# Antibody Fv designs against a DeoR family regulator

The antibody covered a patch of strands, a loop bearing a phenylalanine, and the neighbouring helix on its target, a DeoR family transcriptional regulator from Enterobacteriaceae. All structures and changes in binding were computed, not measured.

Target sequence: MAKPSTSLLKRRLDIAEIVRKNGEIKVDDLAEMLAVSGVTIRNDLNYLEQQGYLKRSFGVAIYTAQAGAPV

Starting Fv, numbered sequentially along each chain: VH: EVQLVESGPGLVQPSQSLSITCTVSGFSPTSYLDHWVRQSPGKGLEWLGVILSAGRTMYNAAFISRLSITKDNSKSQVFFKMNSLQPNDTAVYYCDRLELGPPYFNYWGQGTLVTVSA VL: DVLMTQSPLSLPVSLGDQASISCRSSQTLSEDDGVVFLEWYLQKPGQSPKLLIYKASNRLYGVPDRFSGSGSGTDFTLKISRVEAEDLGVYYCFQNLKSSGTFGGGTKLEIK

Computed backbone of the complex, before any changes:
């Protein structure tokens, strides 16, 4: 039975922490840093954005200060 | 409530630099983008650049060689500098803030007219 | 650079009409995940512009639900289901897909 991958969950947590530490980071730089495809990084960022950890604009992932509970 | 006010020189001679200060009153509880936009009679709205709350900047490629956006968070001010102005740079210059929410809020200054002598 | 083309340039209406404003981009504004980096602004006469819609279809707080945005890829539409006097002005689309932004040329919504 396929569960959500532990490596997927870890990668998404790592991305959230990288964005938090940097405040703002280019999406393409994240993809390069993590050695993942553009599709993979954008799917991860979409998930994290929906959860309230970050926003995307101008090709940049932007840490959401005082992120409330995602809805 | 967040309010933005642009302060600029009004009249600029050709080849001189333009400096505009956007003073922000109020507190933004979320991450935000501070845009610079101008509006001339022949061109409508033209995006010039943006500075993000953590300081990253992006510029319109047509202006990148002569444009600098910086800020001083301790004074709640954003600084716009553009070099080598020519008459076709005559426009109303705006700063605006988009708070990334939730909820999203967008605040604009009243704009400041900059006229470059012919 | 991404070019943004709006139509019509002028849209005369009667109050209460439905209005439909088109914006077309020279490149897709949709990412692989379906997120669309397209915004709509309104500039009322004598005022600064204001953001109405972000990510093609999401209204900002306080924007009436008679405004609806739609579209993907290169074709986008803003609809106003019943035009009110406060809706008159110039509408601009704006793209922010990558490290630069581009406004469309504007559509003036005005009384017949």
């Amino acid at each position: 039975m396929a569960k959500p991958s532990t490596s997927l969950l870890k990668r998404r947590l790592d991305i959230a922490e990288i964005v938090r530490k940097n405040g703002e980071i280019k999406v393409d730089d994240l993809a390069e840093m993590l050695a993942v495809s553009g599709v993979t990084i954008r799917n991860d960022l979409n998930y994290l954005e929906q959860q309230g950890y970050l926003k995307r604009s101008f090709g940049v992932a932007i840490y959401t200060a005082q992120a409330g509970a995602p809805v | 409530e967040v309010q933005l006010v642009e302060s600029g020189p009004g009249l600029v001679q050709p080849s001189q630099s333009l400096s505009i200060t956007c003073t922000v009153s109020g507190f933004s509880p979320t991450s935000y983008l501070d845009h610079w936009v101008r509006q001339s009679p022949g061109k409508g709205l033209e995006w010039l650049g943006v500075i993000l709350s953590a300081g990253r900047t992006m510029y319109n490629a047509a202006f990148i060689s002569r444009l600098s956006i910086t800020k001083d968070n301790s004074k709640s001010q954003v600084f716009f500098k553009m070099n080598s102005l020519q008459p076709n740079d005559t426009a109303v210059y705006y700063c605006d803030r988009l708070e990334l929410g939730p909820p999203y809020f967008n605040y604009w200054g009243q704009g400041t007219l900059v006229t470059v002598s012919a | 650079d991404v070019l943004m083309t709006q139509s019509p340039l002028s849209l005369p209406v009667s109050l209460g009409d439905q209005a439909s404003i088109s914006c077309r981009s020279s490149q897709t504004l949709s990412e692989d995940d379906g997120v669309v980096f397209l915004e709509w602004y309104l500039q009322k006469p004598g005022q600064s512009p204001k953001l109405l819609i972000y990510k093609a279809s999401n209204r900002l707080y306080g924007v009436p639900d008679r405004f609806s945005g739609s579209g993907s890829g290169t074709d986008f539409t803003l609809k106003i289901s019943r035009v009110e006097a406060e809706d008159l002005g110039v509408y601009y689309c704006f793209q922010n897909l990558k490290s630069s932004g581009t406004f469309g040329g504007g559509t003036k919504l005005e009384i017949k």

At the start, target F58 sat among heavy-chain L33, H35, W47, V50 and M58 and light-chain F94 and N96. CDR-H2 covered target E24, V60 and I62, while acidic CDR-L1 faced target R42 and R56. Each design was made from, and compared with, the best so far, called the template.

1. In the light-chain K55R/S99D variant, predicted binding was stronger than at the start. In CDR-L2, R55 kept the salt bridge to target E49 and added a hydrogen bond to the backbone of target R56. In CDR-L3, D99 gained a backbone hydrogen bond with target F58, and K98 paired with target D28. Either replacement could have been responsible, and both entered the template.

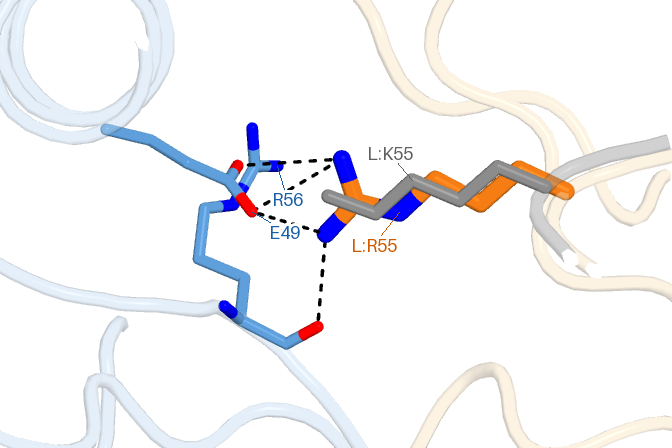
Light-chain K55R, with the old side chain gray, the new one orange, and target E49 and R56 blue. The close-ups each come from a single predicted structure, whose polar contacts are dashed; a bond that most other predictions lack is treated as absent in the text.

2. With light-chain L97R, the modelled antibody held the target about as firmly, and the template stayed. CDR-L3 lost backbone hydrogen bonds from position 97 to target G59 and from D99 to target F58, suggesting that these were dispensable.

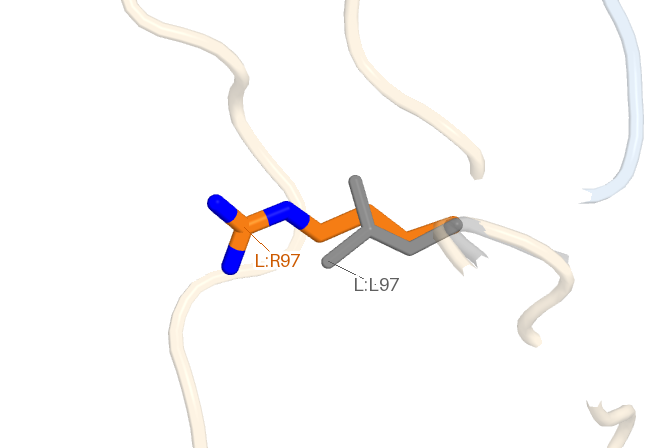
Light-chain L97R, with no target residue near enough to draw.

3. The predicted effect of heavy-chain R56H/light-chain F37Y was strongly unfavorable. In the template, the CDR-H2 arginine touched target E24 and V60, and the CDR-L1 phenylalanine lay against target R56. The variant could not be placed reliably, and neither replacement could be singled out.

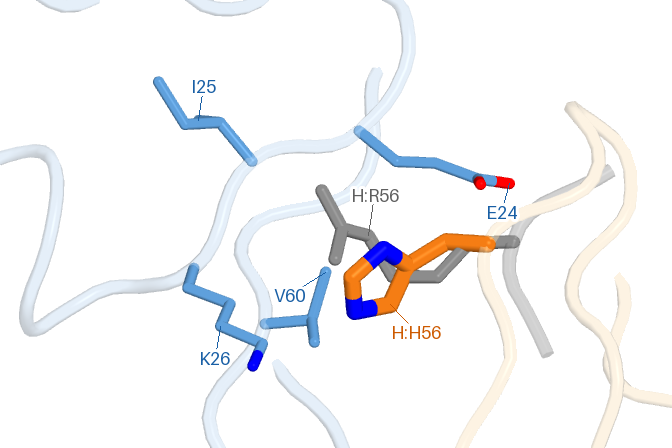
Heavy-chain R56H with target E24, I25, K26 and V60.

4. For light-chain F37L, binding was expected to be far weaker than the template's. No dependable complex emerged. A flat aromatic ring may have supported target R56 in a way that branched leucine could not.

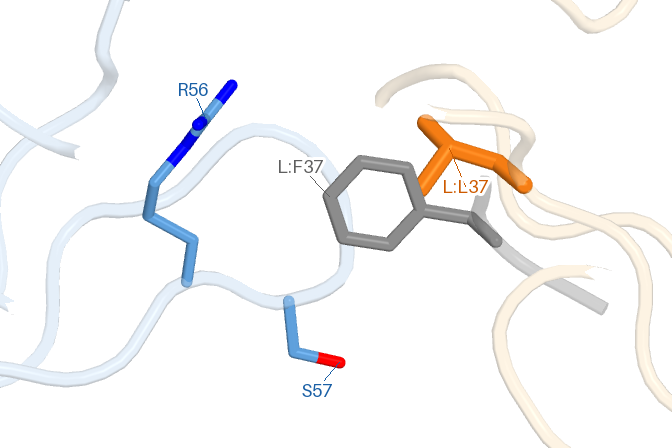
Light-chain F37L with target R56 and S57.

5. For heavy-chain L100P/Y104Q, predicted binding persisted essentially unchanged. In CDR-H3, proline still met target K55 but exchanged target I62 for T64, while glutamine lost the tyrosine's hydrogen bond to that lysine. CDR-H2 gave up some backbone hydrogen bonds to target E24 but gained a salt bridge to it, perhaps in compensation. Neither replacement was kept.

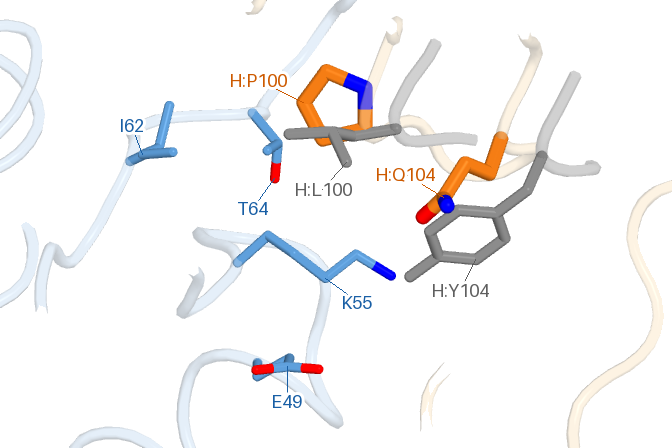
Heavy-chain L100P/Y104Q with target E49, K55, I62 and T64.

6. Light-chain G101L was predicted to leave the antibody binding much less tightly. This CDR-L3 glycine had only grazed target F58, and with leucine no reliable binding arrangement was found. There was probably too little room for a bulky side chain beside the pocket.

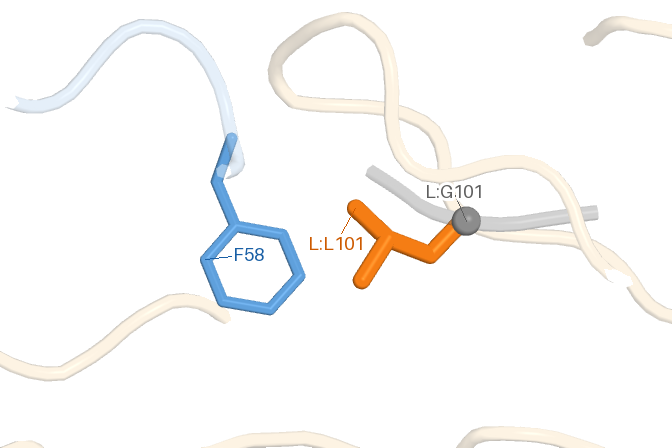
Light-chain G101L with target F58.

7. In the light-chain D33N variant, the computed association was stronger, making this the template. The aspartate had formed a salt bridge with target R56, whereas asparagine made only glancing contacts. Light-chain E31 switched its salt bridge from target R42 to R56, and CDR-L3 lost some backbone hydrogen bonds. The contacts alone did not explain the gain, though less charge crowding within CDR-L1 may have helped.

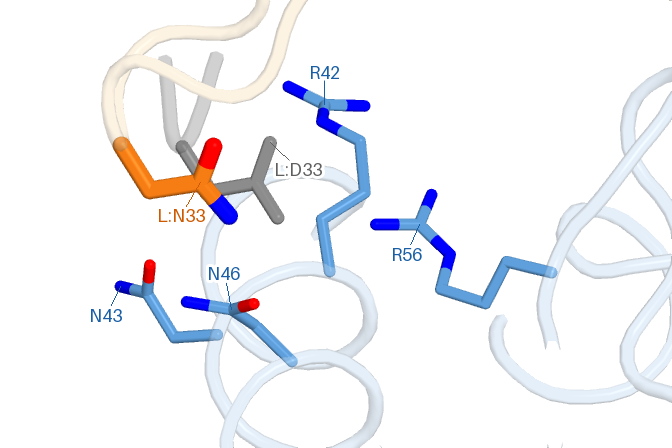
Light-chain D33N with target R42, N43, N46 and R56.

8. With light-chain N33D/R55K, the antibody was predicted to hold the target far less firmly. These reversions let D33 reclaim target R56 from light-chain E31 and removed the CDR-L2 hydrogen bond to that arginine's backbone. The loss fitted the earlier preference for asparagine, but the lysine's share was not isolated.

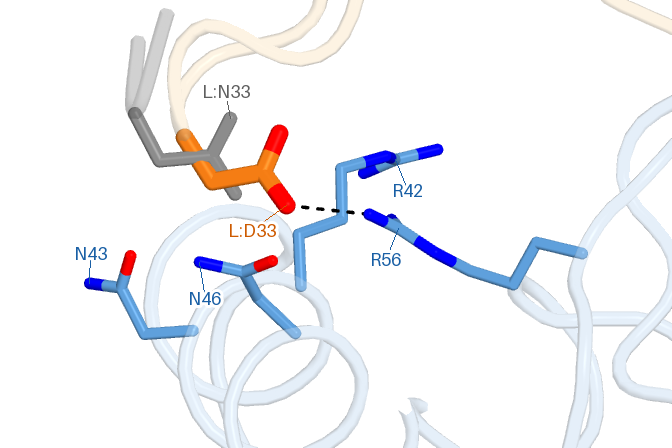
Light-chain N33D with target R42, N43, N46 and R56.

9. The computed effect of heavy-chain V50L/L52V was unfavorable. In CDR-H2, position 50 still touched target F58, but the shorter V52 lost target E24 and V60, retaining only I62. Neighbouring backbone hydrogen bonds to target E24 also disappeared. That pointed to the shortening, although V50L could have contributed.

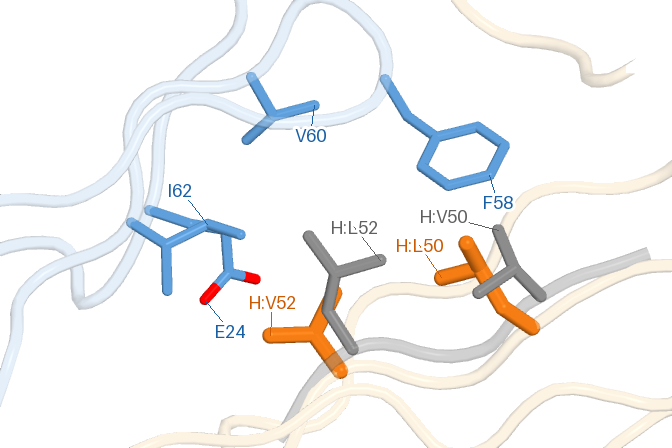
Heavy-chain V50L/L52V with target E24, F58, V60 and I62.

10. For heavy-chain L52K, expected binding was far weaker than the template's, with no trustworthy placement on the target. Despite the nearby target E24, lysine presumably paid too much for bringing a charge against hydrophobic target V60 and I62, where leucine had rested.

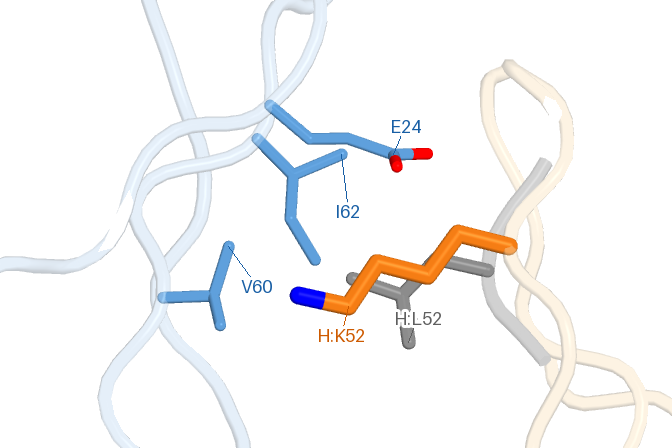
Heavy-chain L52K, laid onto the template's pose, with target E24, V60 and I62.

11. For light-chain N96F, modelled binding deteriorated. The CDR-L3 asparagine had hydrogen-bonded to target S57 and, backbone to backbone, to target F58. Phenylalanine touched both but made neither bond, and light-chain F37 lost contact with target R56. New polar contacts elsewhere apparently did not make up the difference.

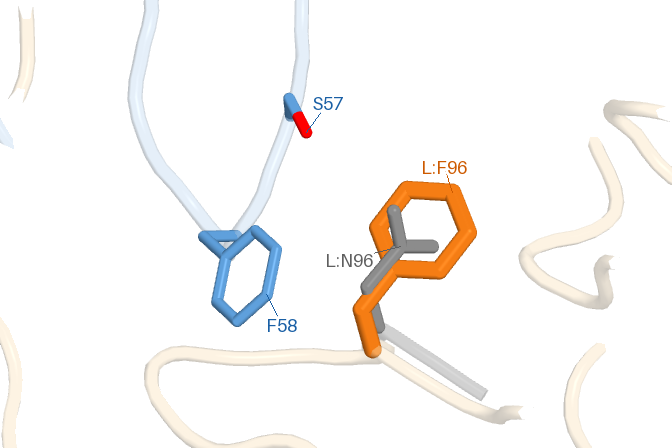
Light-chain N96F with target S57 and F58.

12. Light-chain E31N left the antibody binding much less tightly in the prediction. Glutamate had lain against target R42 and paired with target R56, which the shorter, neutral asparagine merely brushed. With light-chain position 33 already neutral, that arginine had probably lost its main acidic partner.

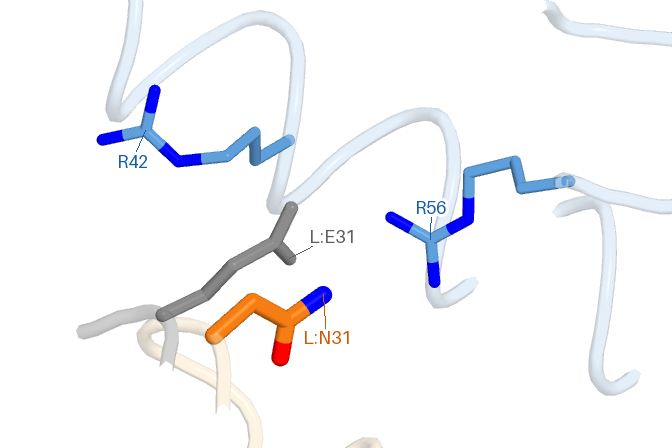
Light-chain E31N with target R42 and R56.

13. In the heavy-chain L100Y/light-chain E31P variant, predicted binding was far weaker. Tyrosine kept the contact with target K55, reached target I62 and hydrogen-bonded to target S57. Proline lost the salt bridge to target R56, and light-chain D32 left target R42 to take it over. Removing the glutamate plausibly dominated, but the tyrosine's own effect remained unknown.

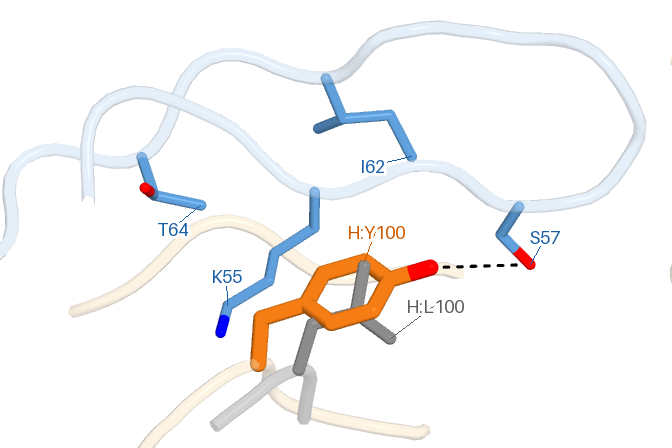
Heavy-chain L100Y with target K55, S57, I62 and T64.

14. With heavy-chain H35W/light-chain F37D, the modelled antibody held the target far less firmly. The CDR-H1 tryptophan still met target F58, but aspartate made no lasting contact where phenylalanine had supported target R56. This resembled the loss with light-chain F37L, though the larger tryptophan could also have strained the pocket.

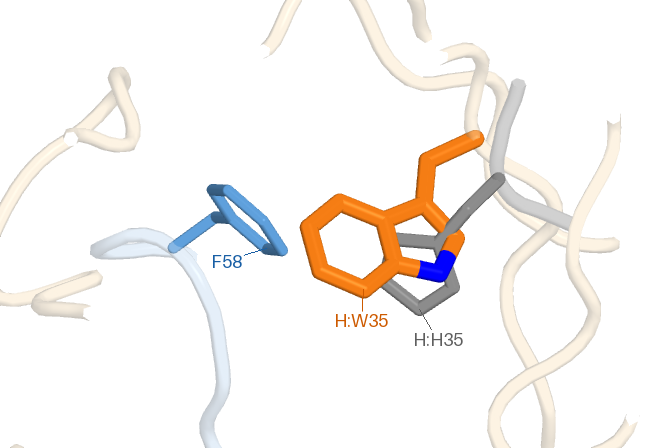
Heavy-chain H35W with target F58.

15. The predicted effect of heavy-chain V50T/light-chain D32N was roughly neutral, and the template stayed. Threonine scarcely reached target F58, and asparagine lost the salt bridge to target R42. Light-chain E31 picked up that arginine, perhaps cushioning the change, while light-chain K98 lost its pairing with target D28.

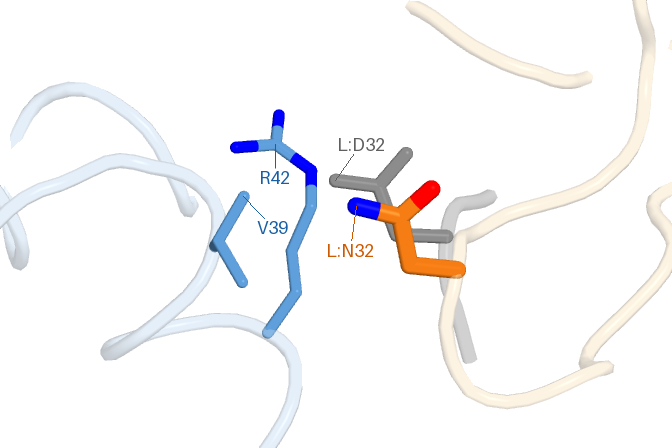
Light-chain D32N with target V39 and R42.

The best overall was design 7, carrying light-chain D33N/K55R/S99D. It was predicted to bind far better than the start, with moderate confidence in its modelled interface.

Final Fv: VH: EVQLVESGPGLVQPSQSLSITCTVSGFSPTSYLDHWVRQSPGKGLEWLGVILSAGRTMYNAAFISRLSITKDNSKSQVFFKMNSLQPNDTAVYYCDRLELGPPYFNYWGQGTLVTVSA VL: DVLMTQSPLSLPVSLGDQASISCRSSQTLSEDNGVVFLEWYLQKPGQSPKLLIYRASNRLYGVPDRFSGSGSGTDFTLKISRVEAEDLGVYYCFQNLKDSGTFGGGTKLEIK

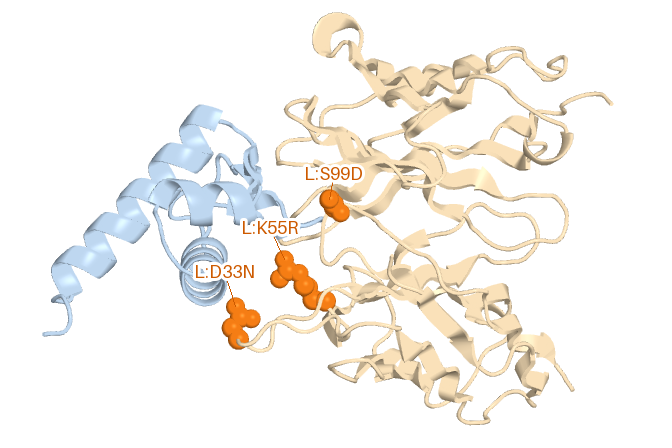
The final complex, with the target pale blue, the antibody pale orange and side chains that differ from the start as orange spheres.

Taken together, the predictions favored a largely hydrophobic, aromatic pocket around target F58, bordered by a small light-chain G101 and a hydrogen-bonding light-chain N96, with heavy-chain L52 spanning target V60 and I62. Around target R56, they favored a light chain with acidic E31, phenylalanine at 37 and neutral N33. Light-chain R55 and D99 were favored as a pair. Light-chain L97R was tolerated, as were the paired replacements at heavy-chain 100 and 104 and at heavy-chain 50 and light-chain 32. The predictions argued against bulk at light-chain 96 or 101, a charged or perhaps shorter side chain at heavy-chain 52, and giving up light-chain E31 or F37.